Designing a nanobody against an Imm33 domain protein

A phenylalanine on a strand, flanked by histidine and tyrosine, marks this site on the target, an immunity protein Imm33 domain-containing protein from Pseudomonadota. Nothing here is measured: a model predicts every structure and every effect on binding.

Target sequence: MLNPKIFSLPEEELPVKDVPQGYAIVSDQVAKEGMPIRFLYREEPDAAFPPDSGWRMFSGFEDDDYADNADNFHFYSLQRMANYQPAIAKLLHSPTGSVFEQDLHQPDFVAVSDWEIPQE

Starting nanobody: QVQLQESGGGSVQPGGSLTLSCAASGYISDSGFMGWFRQAPGKENEGVAAILTYNDETTYADSVKGRFTISRDNAKDTVYLRMNSLKPEDTAIYYCASIEIDGSSGKLIDYWGQGTQVTVSS

A model of the two together, with the target as the first chain:
């Protein structure tokens, strides 16, 4: 179940606590339009910028023109995203290189092995 | 493209205070961070404090929590680092940086100032 009201709460009031530190890049289709996260992956974080967790989160409906526009993406803490959609909370402990997608007919996320994280 | 200019560095005794300023010119994306980084002699560059340009949420290195405060004046496109209770180990060149999402690659792109020296010694 999605909980978009958590974006207006202070971090200390968020109920889900067992979440790694850091920030994800999140599509505005998720964070502003309220769509569920259906695709997420973790690439190597920028070592010179420790707040980046390497997580990238998408609704699954972003076409190439949308994805090429940086204004469509913003940073949010992993704690906020796990409170927005609790189903991802345990996934956020996964190592770099992890890729998950949500089955359209099931609430569960599954690991993806046939998709390559962009190198650039 | 962003140009960044730091100011406010100098020499101070232990326990003293300094405030660094970073003036930005050009477009600052709201999909990233602005922050302060430092490099002491013989050490790797480390993040000190950061502020999200979208919602002004802040984060700090453990070594400066409770002593340093990052803040922003959106009207002047200026970011500040107020440093209190300074210690000799805070001696470093301090850099302002703007980090944004590169829309064409989906990776982070960074812009850096020239740095300002902070020296804490008796």
């Amino acid at each position: 179940m999605l909980n978009p009201k958590i974006f207006s709460l202070p971090e200390e009031e968020l109920p889900v606590k067992d979440v790694p530190q850091g920030y994800a890049i999140v599509s505005d289709q998720v964070a502003k339009e309220g769509m569920p996260i259906r695709f997420l992956y973790r690439e190597e974080p920028d070592a010179a910028f420790p707040p980046d967790s390497g997580w990238r989160m998408f609704s699954g409906f972003e076409d190439d023109d949308y994805a090429d526009n940086a204004d469509n993406f913003h940073f949010y803490s992993l704690q906020r995203m796990a409170n927005y959609q609790p189903a991802i909370a345990k996934l956020l402990h996964s190592p770099t290189g992890s890729v998950f997608e949500q089955d359209l007919h099931q609430p569960d996320f599954v690991a993806v092995s046939d998709w390559e994280i962009p190198q650039e | 493209q962003v140009q960044l200019q730091e100011s406010g560095g100098g020499s101070v005794q232990p326990g003293g205070s300094l405030t660094l300023s970073c003036a930005a010119s050009g477009y600052i994306s709201d999909s990233g961070f602005m922050g302060w980084f430092r490099q002491a002699p013989g050490k790797e560059n480390e993040g000190v404090a950061a502020i999200l340009t979208y919602n002004d949420e802040t984060t700090y290195a453990d070594s400066v929590k409770g002593r340093f405060t990052i803040s922003r004046d959106n009207a002047k496109d200026t970011v500040y680092l107020r440093m209190n209770s300074l210690k000799p180990e805070d001696t470093a060149i301090y850099y302002c940086a703007s980090i944004e999402i590169d829309g064409s690659s989906g990776k982070l792109i960074d812009y850096w100032g020239q740095g300002t020296q902070v020296t804490v010694s008796s």

Numbering runs sequentially along each chain, not by an antibody scheme, and residues belong to the binder unless labelled as the target's. That phenylalanine, target Phe75, initially meets the binder's Leu52, Ile101 and Leu108. Each candidate is made from, and compared with, the parent sequence, meaning the best design so far.

Q: In CDR3, Gly103 grazes target residues 67–70 and Ser105 rests on target Glu120. Do Gly103→Trp and Ser105→Asn leave the target bound more firmly?

A: No, less firmly, the model predicts. No reliable pose emerges, so contacts cannot explain it. Tryptophan may crowd the loop, but either change could be responsible.

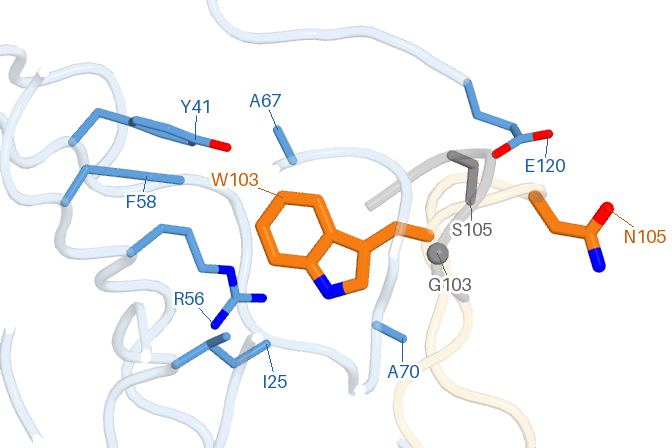
Gly103→Trp and Ser105→Asn near target Phe58, Ala67, Ala70 and Glu120, with old side chains gray, new ones orange and target residues blue. These views use one predicted model apiece and draw its polar contacts as dashes; a bond that most other predictions lack is treated as absent in the text.

Q: Asp30 in CDR1 hydrogen-bonds to target His74 near the like-charged target Asp71, while Ser104 in CDR3 brushes target Asp68. Is binding better or worse with Asp30→Ser and Ser104→Asp?

A: Worse, by prediction, and the pose is uncertain. Asp104 might repel target Asp68, or the bond from Asp30 might be missed.

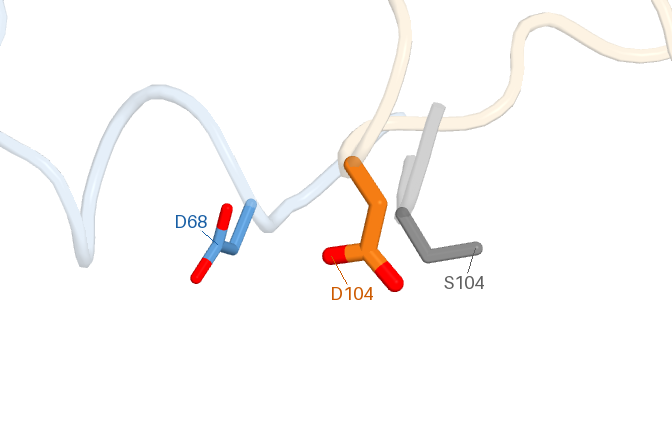
Ser104→Asp beside target Asp68.

Q: Phe33 in CDR1 lies against target Phe49, and Lys107 in CDR3 salt-bridges target Glu43 and touches target Glu120. Would Phe33→Ser with Lys107→Asn be a step backward?

A: No, predicted binding stands about still. Both packing contacts survive, though the salt bridge goes. Gains elsewhere, including Leu52 against target Phe49, may compensate. The parent sequence stays.

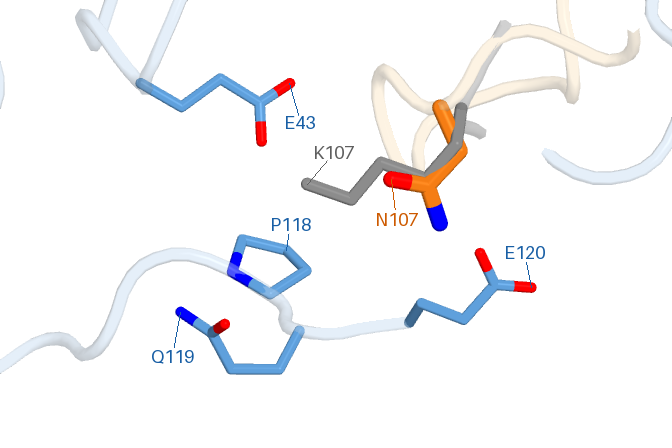
Lys107→Asn near target Glu43 and Glu120.

Q: Tyr54 in CDR2 touches the target's Lys32, His74 and Tyr76, and Ser104 skims target Asp68. Do Tyr54→His and Ser104→Asn give a firmer hold?

A: Yes, firmer in the model, and both are carried forward. His54 keeps the two ring contacts and hydrogen-bonds to the backbone of target Phe75. Asn104 bonds to target Asp68 and, backbone to backbone, to target Ala67. These polar links probably help, though neither change can be credited alone.

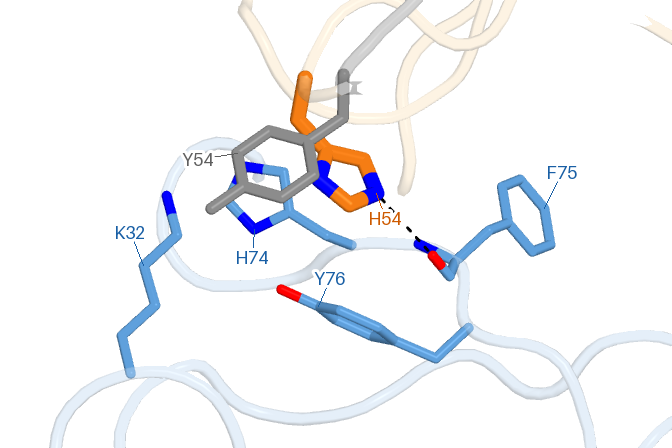
Tyr54→His among target Lys32, His74, Phe75 and Tyr76.

Q: Asp102 in CDR3 sits near another acid, target Asp68. With Asp102→Gly, does the candidate hold the target better or worse than the parent sequence does?

A: Neither; computed binding looks about equal, so Asp102 stays. Glycine only grazes target Ala70. Any relief from repulsion may be offset by Asn104 letting go of target Ala67.

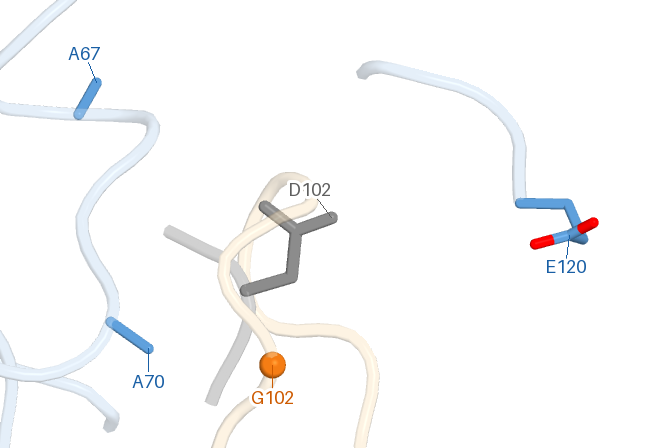
Asp102→Gly near target Ala67, Ala70 and Glu120.

Q: Ser105 now makes only glancing contact with the target's Tyr41, Glu43, Pro118 and Glu120. Would Ser105→Pro set the binder back?

A: No, the prediction is more like standing still, and serine remains. Proline reaches the target's Phe58 and Phe73, but hydrogen bonds to the target's Asp71 and Ala67 disappear, perhaps cancelling the benefit.

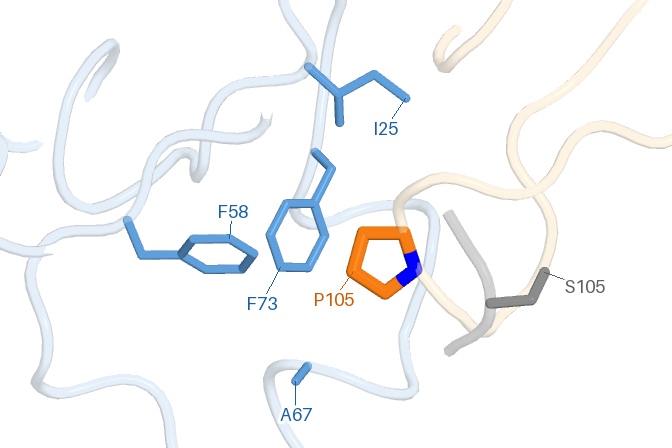
Ser105→Pro near target Phe58 and Phe73, with the old binder laid onto the new pose.

Q: Gly106 in CDR3 hydrogen-bonds through its backbone to target Arg56. Is the target held more firmly after Gly106→Leu?

A: Yes, more firmly by prediction, and this becomes the parent sequence. Leucine nestles against the target's Ile25, Phe58 and Phe73, probably burying a hydrophobic patch that glycine has no side chain to cover.

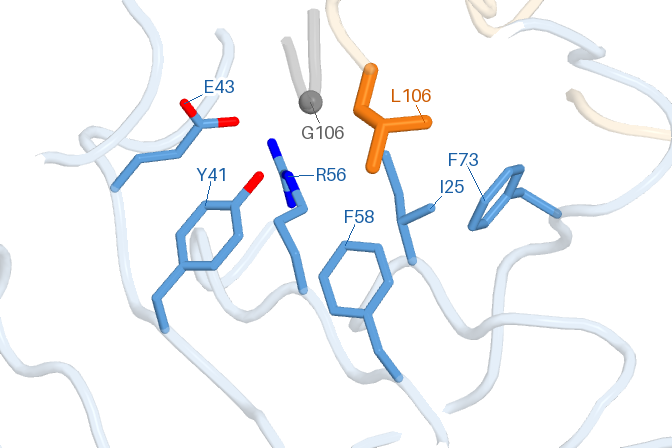
Gly106→Leu among target Ile25, Arg56, Phe58 and Phe73.

Q: Phe33 leans on target Phe49. Is binding better or worse with Phe33→Trp?

A: Better, as modelled, and the change is kept. Tryptophan meets the target's Tyr23, Pro50 and Phe75, while Ile99 gains contact with target Pro50. The larger ring seems to bridge the target's strands and its proline-rich loop, as neither phenylalanine nor serine does.

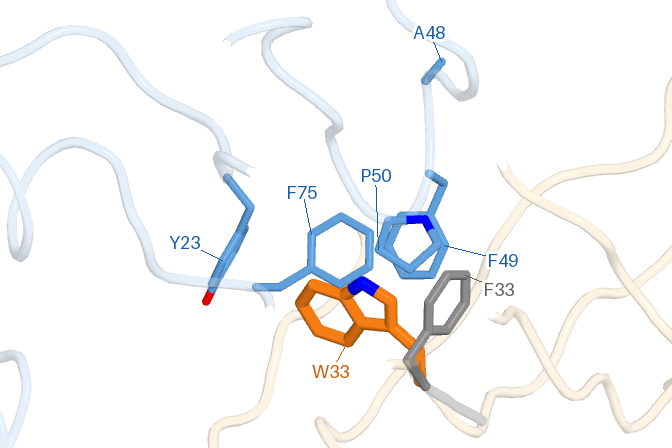
Phe33→Trp among target Tyr23, Phe49, Pro50 and Phe75.

Q: In this parent sequence, Asp102 just brushes target Ala70. Does Asp102→Gly tighten the hold here?

A: No, the predicted hold is about as firm, and the change is dropped. Glycine makes the same faint contact, suggesting that this side chain contributes little.

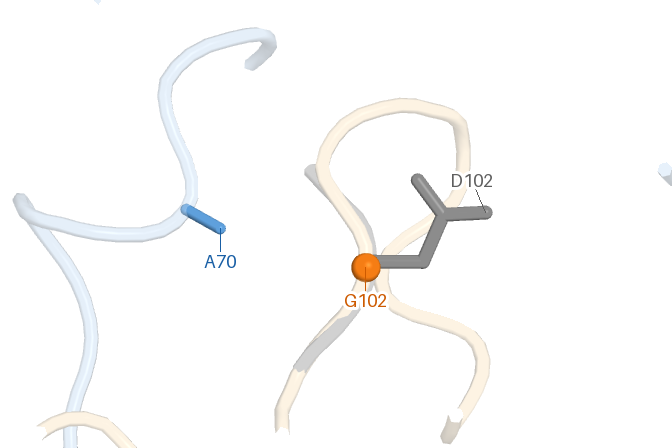
Asp102→Gly beside target Ala70.

Q: Ile99 in CDR3 rests on target Pro50, and Asp102 skims target Ala70. Do Ile99→Val and Asp102→Gly improve or worsen binding?

A: Neither; modelled binding is roughly level, and the parent sequence stands. Valine still reaches target Pro50 and glycine still skims target Ala70, so isoleucine's extra carbon appears dispensable.

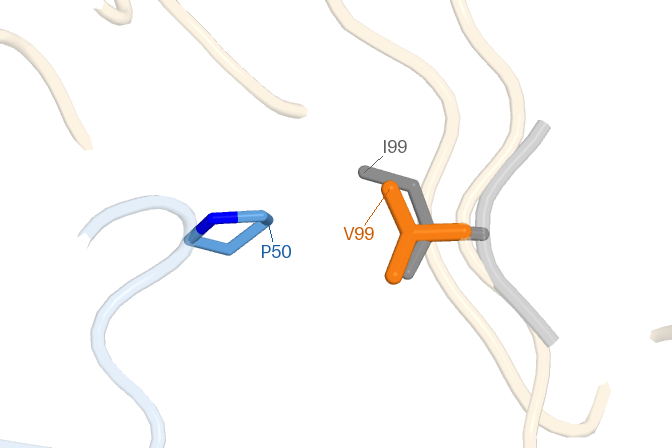
Ile99→Val beside target Pro50.

Q: Ile109 in CDR3 has no lasting contact with the target. Would Ile109→Thr be a step backward?

A: Yes, predicted binding worsens. Threonine makes no steady contact either, but Trp33 and Ala50 lose target Pro50, and the framework's Phe37 loses target Phe49. Isoleucine may support the binding surface from within, a job less suited to a small polar residue.

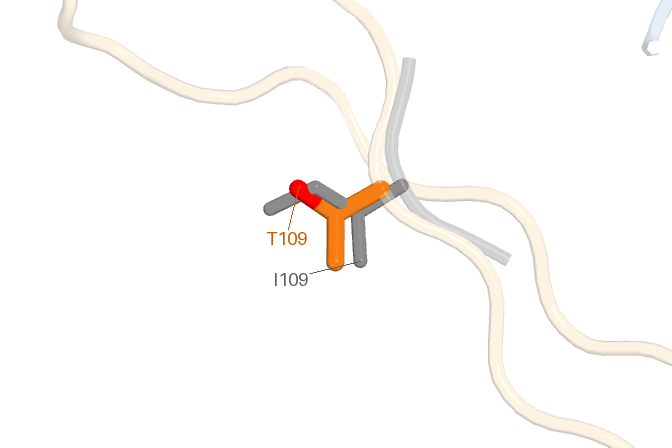
Ile109→Thr, with no target residue close enough to draw.

Q: Ser29 in CDR1 lightly touches target Asp71. Does Ser29→Val leave the target bound more firmly?

A: No, far less firmly in the model. Valine finds no steady partner, and Ser31 loses its hydrogen bonds to the backbone of the target's Ala70 and Phe73. A branched, nonpolar side chain may reshape CDR1 and pull that neighbor out of position.

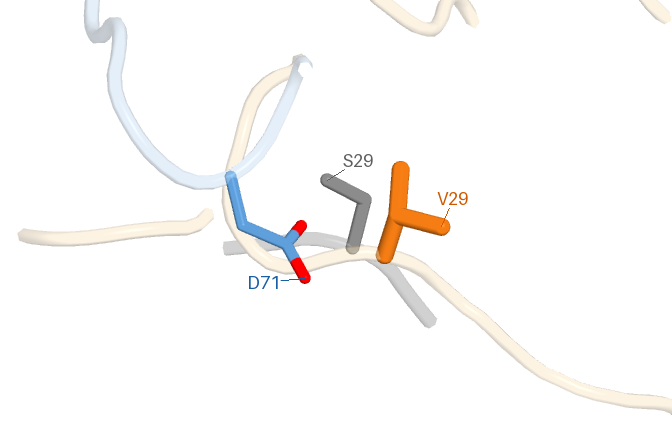
Ser29→Val near target Asp71.

Q: Trp33 spans the target's Tyr23, Pro50 and Phe75, while Lys107 salt-bridges target Glu43 and lies along target Asp46. Is binding better or worse with Trp33→Phe and Lys107→Ser?

A: Worse, as computed. Phe33 falls back on target Phe49, and Ser107 merely grazes target Glu120. Undoing the earlier tryptophan gain could explain this, so the salt bridge's share is unclear.

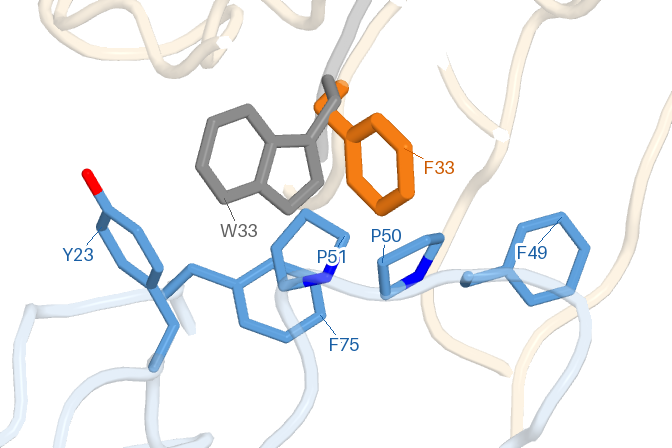
Trp33→Phe among target Tyr23, Phe49, Pro50 and Phe75.

Q: Asp30 bonds to target His74 close to target Asp71, and Thr59 in CDR2 touches the target's Phe49 and Pro51. Would Asp30→Leu with Thr59→Leu cost the binder ground?

A: Yes, predicted binding worsens greatly. Leu30 cannot keep the hydrogen bond. Leu59 meets the target's Tyr23 and Pro51, while Ala50 loses the target's Phe49 and Pro50. The missing bond, disturbed loop packing or both may be responsible.

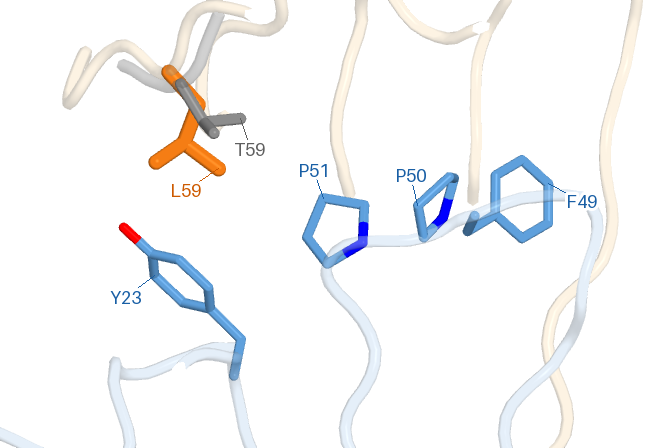
Thr59→Leu among target Tyr23, Phe49, Pro50 and Pro51.

Q: Glu57 in CDR2 lies near the like-charged target Glu11, hydrogen-bonds to target Tyr23 and salt-bridges target Arg80. Does Glu57→Lys give a firmer grip?

A: No, the expected grip is much weaker. Both bonds vanish, lysine faces the positive target Arg80, and His54 loses its bond to target Phe75. Pairing with the arginine apparently matters more than escaping the nearby acid.

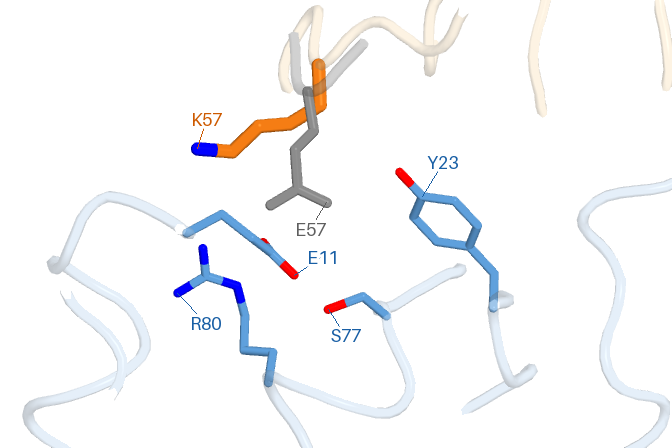
Glu57→Lys near target Glu11, Tyr23 and Arg80.

Q: Ile101 in CDR3 sits among the target's Ile25, Ala70, Phe73, His74 and Phe75. Does Ile101→Val leave the nanobody holding the target better or worse?

A: Worse, the model predicts. Valine retains the target's Ile25 and Ala70 but loses the aromatic rings, and Ser31 loses its bonds to the target backbone. Here isoleucine's extra reach seems to matter.

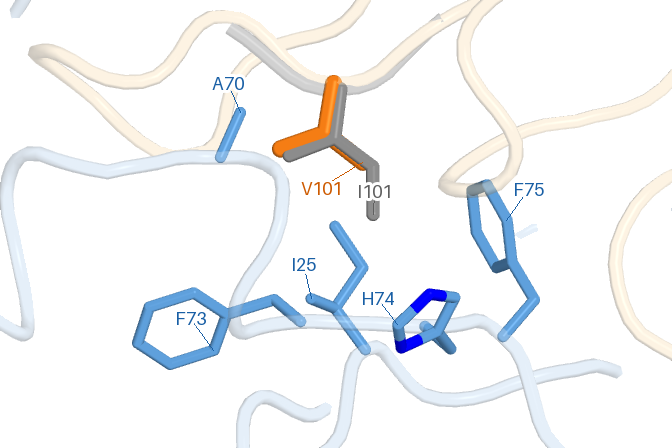
Ile101→Val among target Ile25, Ala70, Phe73, His74 and Phe75.

The best design overall combines Phe33→Trp, Tyr54→His, Ser104→Asn and Gly106→Leu. It is predicted to bind far better than the starting nanobody, with moderate confidence in the modelled interface.

Final sequence: QVQLQESGGGSVQPGGSLTLSCAASGYISDSGWMGWFRQAPGKENEGVAAILTHNDETTYADSVKGRFTISRDNAKDTVYLRMNSLKPEDTAIYYCASIEIDGNSLKLIDYWGQGTQVTVSS

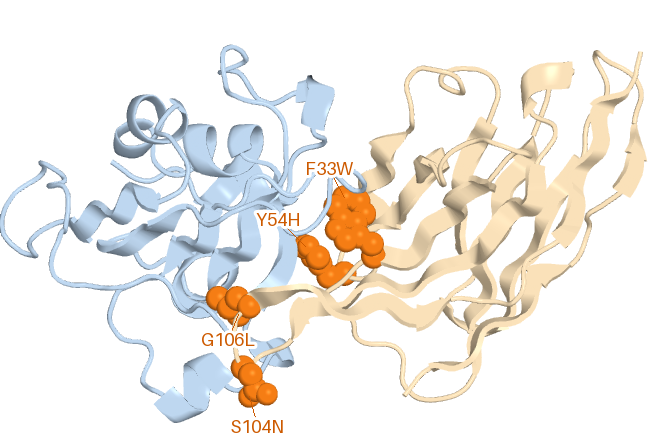
The whole final complex, with the target pale blue, the binder pale orange and side chains that differ from the start as orange spheres.

Against this target, the predictions favor hydrophobic side chains large enough to cover the exposed strands: leucine at binder position 106 against the target's Ile25, Phe58 and Phe73, isoleucine at 101 reaching target residues 73–75, and tryptophan at 33 linking the target's Tyr23 and Phe75 with its Pro50. Around that core, they favor an acid at 57 facing target Arg80, and poses in which Ser31 and His54 hydrogen-bond to the target backbone, although the gain with His54 is seen only alongside Asn104.

Glycine at 102, proline at 105 and valine at 99 appear tolerated without benefit. The predictions argue against a positive charge at 57, a shorter side chain at 101, valine at 29 and threonine at 109, the last two despite little or no direct contact. Replacing Asp30, adding bulk at 59 or 103, or placing an acid at 104 also looks risky, though that evidence comes only from paired changes.